Edits to a minibinder against a DUF1579 domain-containing protein

The target is a DUF1579 domain-containing protein from Sphaerotilaceae. Its site is a set of β-strands and the adjoining loops, approached by a 72-residue minibinder. All structures and binding outcomes here are computed rather than measured.

Target sequence: MQRRTALTTALGATLTATLPGVARALYDPRPHPWLAAAVGAWAGTLTYLDWSRPDTRVTLPCQLSVSLAAPQELALFFEFDDGPGKRVYSYERMAFDFAAQALVWSTGIAKPGTSQHRITRAEAGGEGSQIAFERAVDDRIDRHVLAVGPKTLAWSKTEHAASGTATLRNAYALQRVGS

Starting binder: MSEKEYKSIQVTFKDKNGESLNVYIFYTDENNPDRDEIKQFVADIDSKKSAEELIEYLKKLREEKGLDFRIR

Predicted complex (target, then binder):
Amino acid sequence: MQRRTALTTALGATLTATLPGVARALYDPRPHPWLAAAVGAWAGTLTYLDWSRPDTRVTLPCQLSVSLAAPQELALFFEFDDGPGKRVYSYERMAFDFAAQALVWSTGIAKPGTSQHRITRAEAGGEGSQIAFERAVDDRIDRHVLAVGPKTLAWSKTEHAASGTATLRNAYALQRVGS
Amino acid sequence: MSEKEYKSIQVTFKDKNGESLNVYIFYTDENNPDRDEIKQFVADIDSKKSAEELIEYLKKLREEKGLDFRIR
Repeated sequence: MQRRTALTTALGATLTATLPGVARALYDPRPHPWLAAAVGAWAGTLTYLDWSRPDTRVTLPCQLSVSLAAPQELALFFEFDDGPGKRVYSYERMAFDFAAQALVWSTGIAKPGTSQHRITRAEAGGEGSQIAFERAVDDRIDRHVLAVGPKTLAWSKTEHAASGTATLRNAYALQRVGS
Repeated sequence: MSEKEYKSIQVTFKDKNGESLNVYIFYTDENNPDRDEIKQFVADIDSKKSAEELIEYLKKLREEKGLDFRIR
């Protein structure tokens, strides 16, 4: 009985003392140059393959607002126009760790989908930035390219099957609004 | 003349490969679908074959009740 009480107290104290300090020490509050380029309001289109109609591409109007949720974490708010009276909204988070070359991407607010990606290229230039990232799923590799300039944002996802077939799944073509 | 707004049910599921897919079902007050049945279909998906069964179920809802849907 005495050992359980002592162990419980020690574990509780250790967890409490560790979490707050570690979180604060791990980040720089200044935005990464790539993240700074992406912040803003964007409008254009999403073209995608609907899973219920895999041979048919759908193009719809799309708006995207990008903000910083944390120094290396983006908050993305999408509006999709799926036709008259059919508006769809999506809130997503992208948490970057450029030192570890890792990205954790969370979709949805009520039932978040979370996926981990490896950053394969990250460049920031005077007029824009490009980041490439990927996730291996069994024999398939899903590759993303997110290219952000002063006036444009292009984001594609291509599925590379083990057979060598490449399928463009998603393509955003957006222009900056209000700048 | 009043114009009806569609409401949506938005659920996310993972297929057997860990791909997150979003199902958006558009309905009105007159054809509100059985939420528990949809949730059961989504919860049981663990393969591409199960996703095809959900698609067929949604097509039946569209035919019988006039619901529309997207999966992306």

Each trial edits the current lead, initially the starting binder, and is compared with it. Residues belong to the binder unless assigned to the target.

Trial 1 introduces p.Val11Ile in the first strand, where valine makes no steady target contact. The substitution is predicted to reduce affinity sharply. No reliable bound arrangement emerges, and the edit is dropped. The contacts do not explain this, although an extra methylene might crowd the binder's own fold.

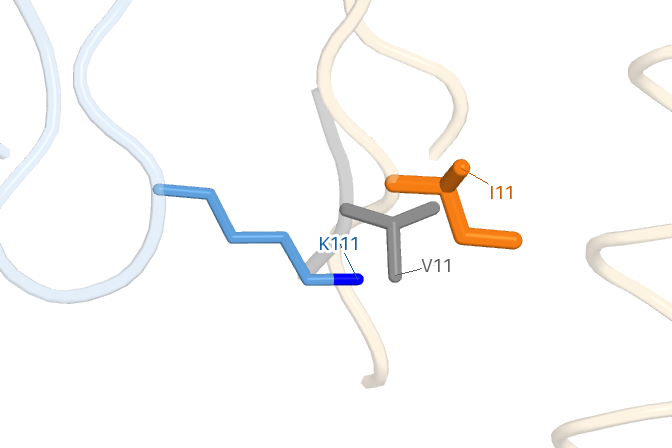
p.Val11Ile beside target Lys111, with the old side chain gray, the new one orange and target residues blue. The close-ups each come from a single predicted structure, whose polar contacts are dashed; the text counts only contacts that most of the models share.

Trial 2 is p.Arg62Thr + p.Arg70Trp + p.Ile71Gln. Arg62, in the second helix, lies near the like-charged target Arg53. In the third strand, Arg70 forms a salt bridge and hydrogen bond with target Asp82, while Ile71 rests on target Trp51 and makes backbone hydrogen bonds to target Asp50 and Trp51. The variant probably binds far less strongly. It has no dependable pose and is discarded. Losing a charge pair and a hydrophobic contact may outweigh any relief from repulsion.

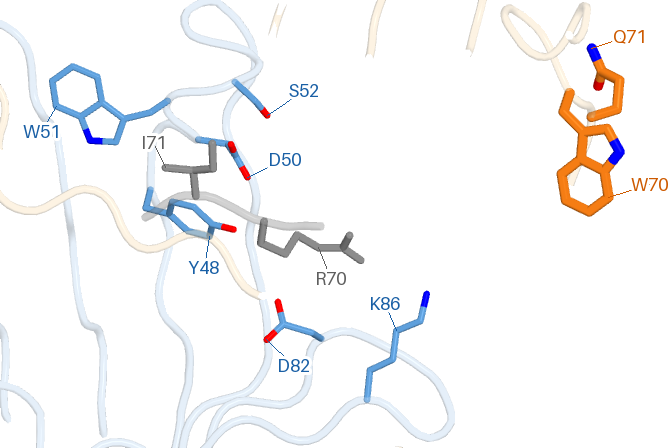
p.Arg70Trp + p.Ile71Gln near target Asp50, Trp51, Asp82 and Lys86.

Trial 3 is p.Phe26Leu, replacing a second-strand ring that lies against target Asp82, Lys86 and Val88. Once it is introduced, the design becomes a much weaker binder in the prediction. Its placement is uncertain, and phenylalanine stays. The smaller leucine may supply too little contact for this particular interface.

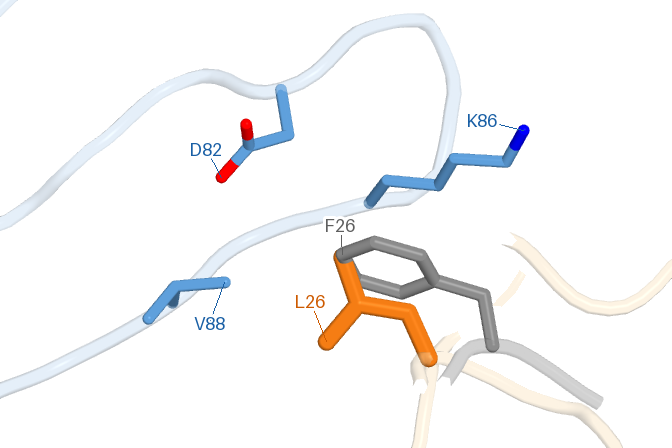
p.Phe26Leu near target Asp82, Lys86 and Val88.

Trial 4 is p.Thr12Ser + p.Ser20Gln + p.Val42Ile. The strand residues Thr12 and Ser20 graze target Lys111 and Gly113, respectively, and Val42 in the first helix has no steady contact. For this variant, predicted binding improves, making it the current lead. Ser12 pairs backbone to backbone with target Lys111, Ile42 presses against target Ala110 and Lys111, and Gln20 makes only glancing contacts. Gln10 gains backbone bonds to target Ile109 and Ala110, while Ile71 loses its own. A closer grip on this target loop probably accounts for the gain, though no edit is isolated.

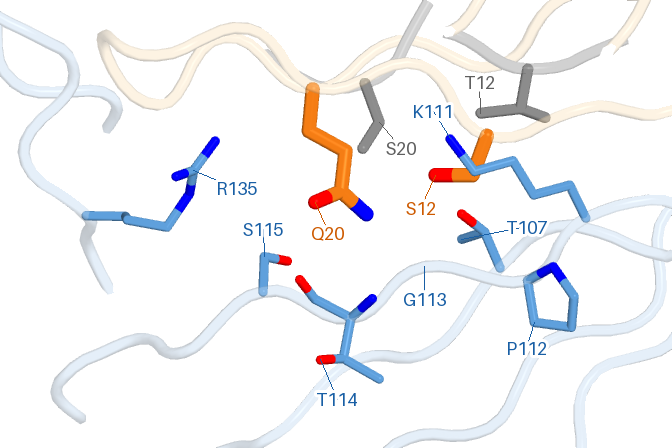
p.Thr12Ser + p.Ser20Gln near target Thr107, Lys111, Gly113 and Arg135.

Trial 5 is p.Val11Ile + p.Glu19Leu + p.Arg72Asp. Val11 now contacts target Lys111. Glu19, in the second strand, touches target Trp51 and Val137 and pairs with target Arg140. The terminal Arg72 meets target Tyr48 and pairs with target Asp82. These substitutions are predicted to reduce affinity greatly. No credible complex results, and they are dropped. Two salt bridges are forfeited and an acid may now face an acid, but Ile11 has already proved costly alone.

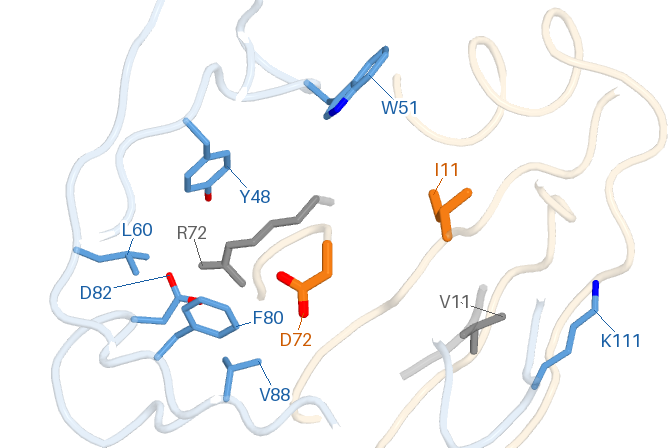
p.Arg72Asp + p.Val11Ile near target Tyr48, Asp82 and Lys111.

Trial 6 is p.Glu5Arg + p.Glu19Tyr + p.Phe69Val. Glu5, in a loop, brushes target Gly85, Glu19 pairs with target Arg140, and Phe69 in the third strand rests on target Ser52. The variant probably binds much less strongly. It lacks a trustworthy pose, so the current lead stands. Tyrosine, like leucine, cannot supply the negative charge at position 19, which is one possible cause.

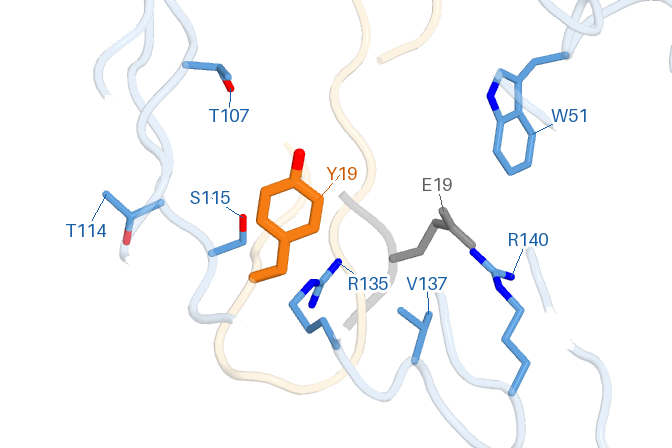
p.Glu19Tyr near target Trp51, Val137 and Arg140.

Trial 7 is p.Glu5Pro + p.Gly18Ala + p.Lys59Arg. Glu5 and the helical Lys59 only skim target Gly85 and Ser52, whereas the Gly18 backbone hydrogen-bonds to target Arg135. With these edits, the design is expected to become a far weaker binder. It finds no convincing placement and is set aside. Alanine and proline both restrict the backbone, possibly excluding a conformation the interface needs.

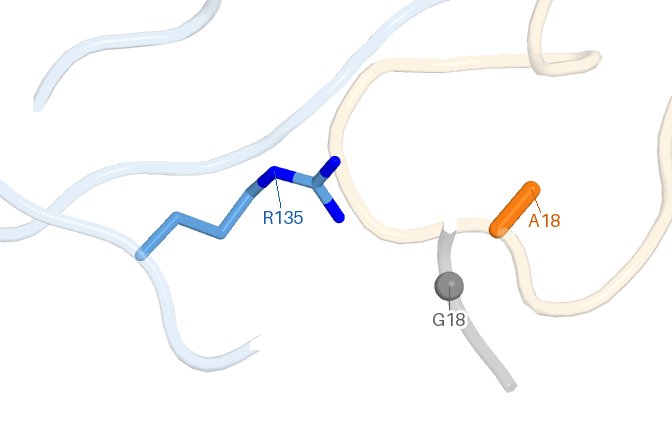
p.Gly18Ala beside target Arg135.

Trial 8 is p.Lys4Leu + p.Tyr6Ile + p.Asn22Ser. Lys4 lightly touches target Pro84 and Gly85. Tyr6 lies over target Gly85 and Lys86, with a backbone bond to the former, and Asn22 hydrogen-bonds to target Thr107. For this variant, binding probably deteriorates severely. The complex is poorly defined, and none of the edits is kept. Isoleucine may cover the loop less well than a flat ring, and serine may be too short to reach its partner.

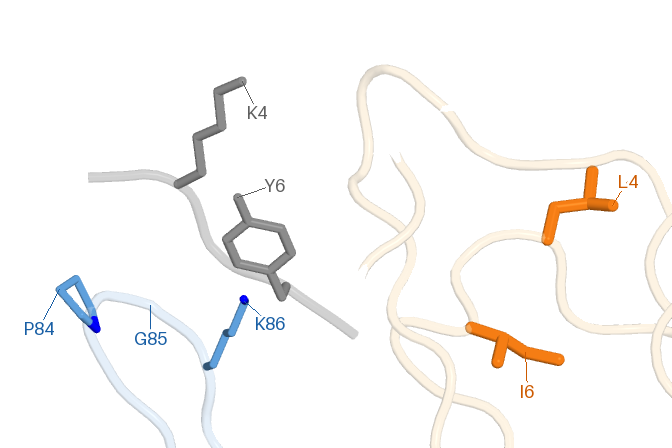
p.Tyr6Ile + p.Lys4Leu near target Pro84, Gly85 and Lys86.

Trial 9 is p.Lys4Leu + p.Asn17Met + p.Phe69Tyr. Lys4 skims the target's Pro84 loop, Asn17 contacts target Asp138 and shares a backbone bond with it, and Phe69 rests on target Ser52. The substitutions reduce predicted affinity substantially. With no reliable pose, the variant is abandoned. Asparagine often suits tight turns, so methionine may distort the loop, but the three effects cannot be separated.

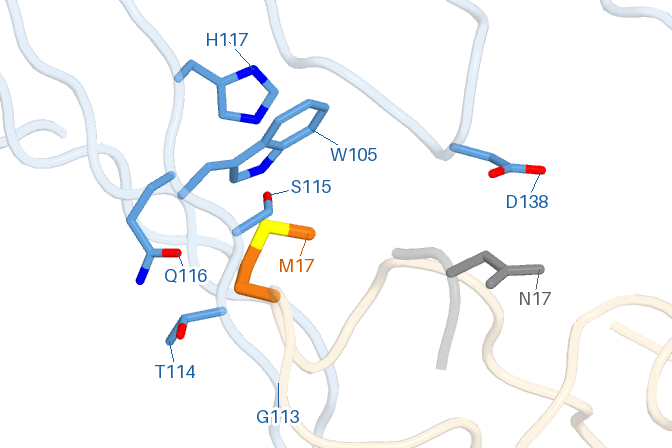
p.Asn17Met near target Ser115, Gln116, His117 and Asp138.

Trial 10 is p.Lys14His, at a first-strand lysine that hydrogen-bonds to the backbone of target Thr114. The variant probably binds far less strongly. Its position on the target is unresolved, and lysine is retained. The shorter, stiffer and mostly neutral histidine is likely unable to reproduce that bond.

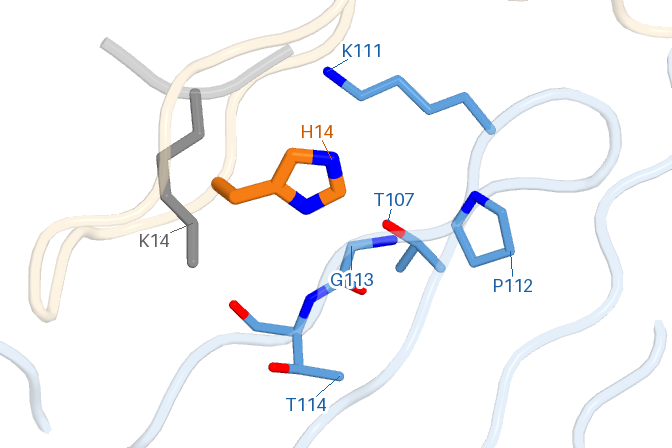
p.Lys14His near target Pro112, Gly113 and Thr114.

Trial 11 is p.Gln10Asp + p.Ala51Pro + p.Phe69Tyr. Gln10 hydrogen-bonds to target Ser90 and makes backbone bonds with target Ile109 and Ala110. Ala51, in the second helix, touches target Trp51, and Phe69 meets target Ser52. Once these edits are introduced, the design becomes a tighter binder in the prediction, and takes over as the current lead. Asp10 gives up the serine contact and shifts its backbone bonds to target Ala110 and Lys111. Pro51 stays against the tryptophan, a common partner for proline, and Tyr69 adds a hydrogen bond to target Ser52. Any of these could contribute, and Tyr69 now seems an unlikely cause of the loss in trial 9.

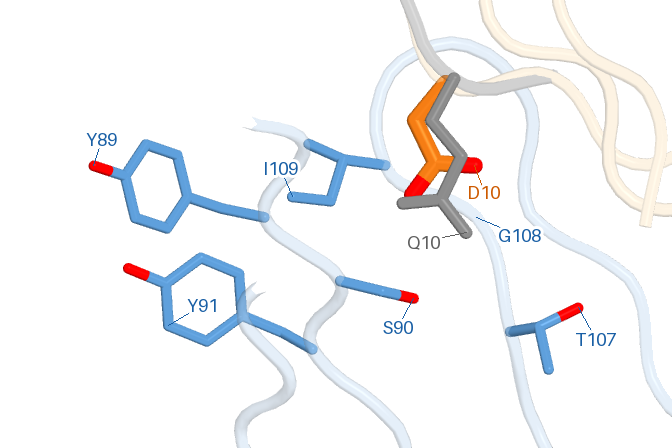
p.Gln10Asp near target Ser90, Gly108 and Ile109.

Trial 12 is p.Asp10Asn + p.Ile42Thr + p.Arg70Tyr. Asp10 and Ile42 both engage target Ala110 and Lys111, and Arg70 pairs with target Asp82. For this variant, predicted binding deteriorates steeply. No dependable complex forms, and the edits are dropped. Removing two charges and shrinking a hydrophobic side chain could loosen both patches together.

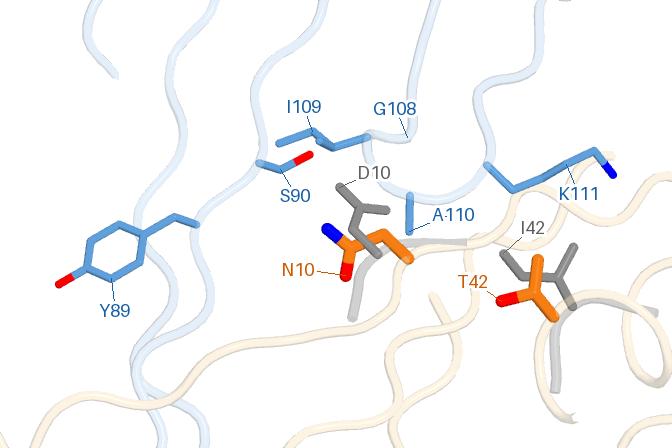
p.Asp10Asn + p.Ile42Thr near target Ile109, Ala110 and Lys111.

Trial 13 is p.Phe41Tyr, at a first-helix position without steady target contact. The substitution is predicted to be roughly neutral with respect to affinity. Tyrosine also stays clear of the target, so its hydroxyl presumably has little to offer, and the current lead is unchanged.

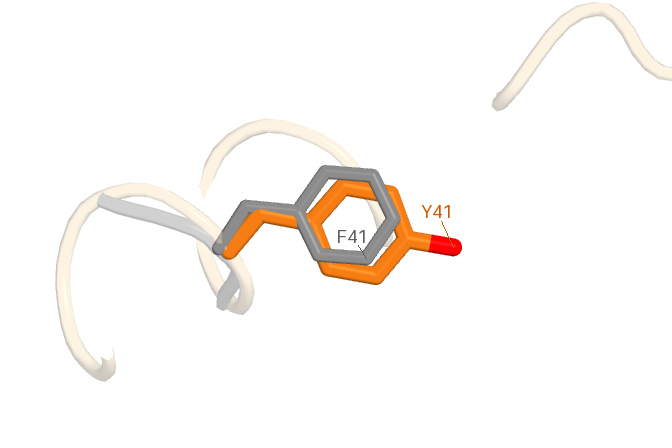
p.Phe41Tyr, with no target residue close enough to be drawn.

Trial 14 is p.Ser12Asp + p.Asp46Leu + p.Arg70Met. Ser12 shares a backbone bond with target Lys111, Asp46 in the first helix forms a salt bridge with that lysine, and Arg70 forms one with target Asp82. The variant probably binds much less strongly and is not kept. Asp12 preserves the backbone bond and touches target Gly113, Leu46 leans on target Lys111, and Met70 lies against target Phe80, Asp82 and Val88. Arg72 leaves target Asp82 for target Glu92, and Ile42 loses target Ala110. Nonpolar contact appears to be a poor replacement for these charge pairs.

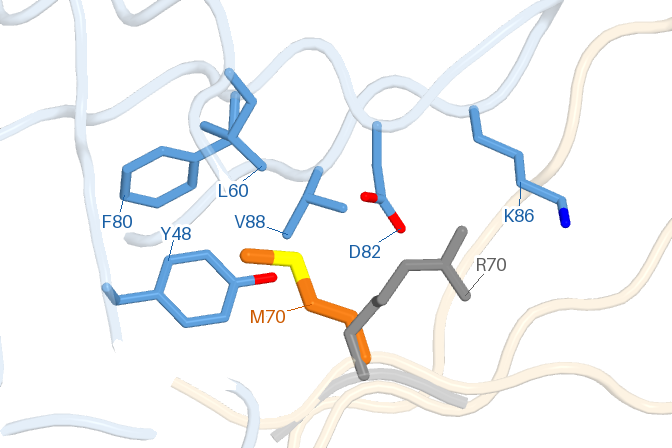
p.Arg70Met near target Phe80, Asp82 and Val88.

Trial 15 is p.Val11Asp + p.Ile55Leu + p.Ile71Tyr. Val11 touches target Lys111, both isoleucines rest on target Trp51, and Ile55 also meets target Ser52. With these edits, the design is modelled as a far weaker binder. It has no credible pose and is discarded. Reshaping two side chains around the tryptophan may spoil their fit, or position 11 may need valine's exact shape.

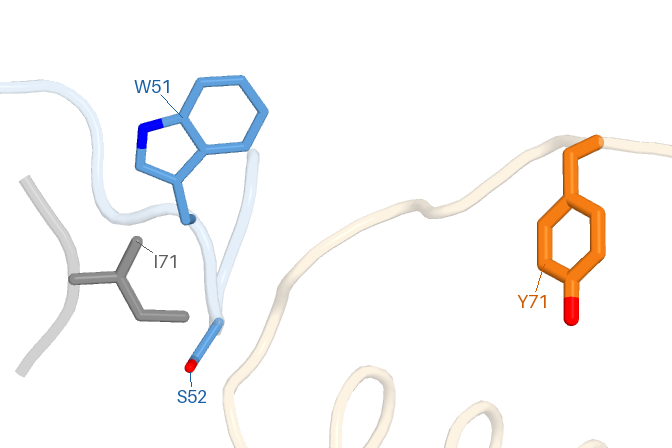
p.Ile71Tyr near target Trp51 and Ser52.

Trial 16 applies p.Phe26Leu to the current lead, in which Phe26 contacts target Lys86 and Val88. For this variant, binding probably improves, and the edit is kept. Leucine preserves both contacts, while Tyr24 gains contact with target Ser90 and Asn22 with target Thr107. The same edit was strongly unfavorable in trial 3, so its effect depends on context. With the intervening edits in place, a smaller side chain may let the second strand settle closer.

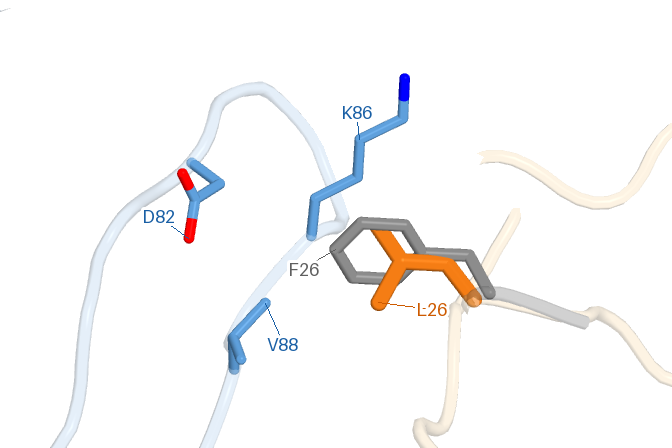
p.Phe26Leu near target Asp82, Lys86 and Val88.

The best design is the trial 16 variant, carrying p.Gln10Asp + p.Thr12Ser + p.Ser20Gln + p.Phe26Leu + p.Val42Ile + p.Ala51Pro + p.Phe69Tyr. It is predicted to bind far better than the starting binder, with a confidently modelled interface.

Final binder: MSEKEYKSIDVSFKDKNGEQLNVYILYTDENNPDRDEIKQFIADIDSKKSPEELIEYLKKLREEKGLDYRIR

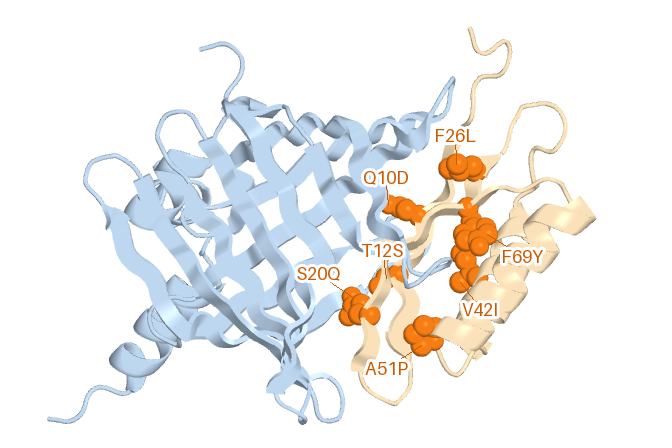
The whole final complex, with the target pale blue, the binder pale orange and side chains that differ from the start as orange spheres.

The predictions favor a binder that grips the target loop from Ile109 to Lys111, using hydrogen bonds from the short, polar Asp10 and Ser12, nonpolar contact from Val11 and Ile42, and a salt bridge from Asp46. Around target Trp51 they favor hydrophobic Leu21, Pro51, Ile55 and Ile71, with Tyr69 bonding to target Ser52. Tyr6, Tyr24 and Leu26 cover the patch around target Lys86 and Val88, although leucine helps only in the later background. Lys14 and Asn22 supply hydrogen bonds to target Thr114 and Thr107. Opposite charges complete the interface, with Glu19 facing target Arg140, Asp68 facing target Lys86, and Arg70 and Arg72 facing target Asp82.

The clearest edits to avoid are isoleucine at position 11 and histidine at position 14, each tested alone. On the weaker evidence of combined edits, the predictions also disfavor removing salt bridges, replacing Asn17 or Gly18, and reshaping the isoleucines against target Trp51.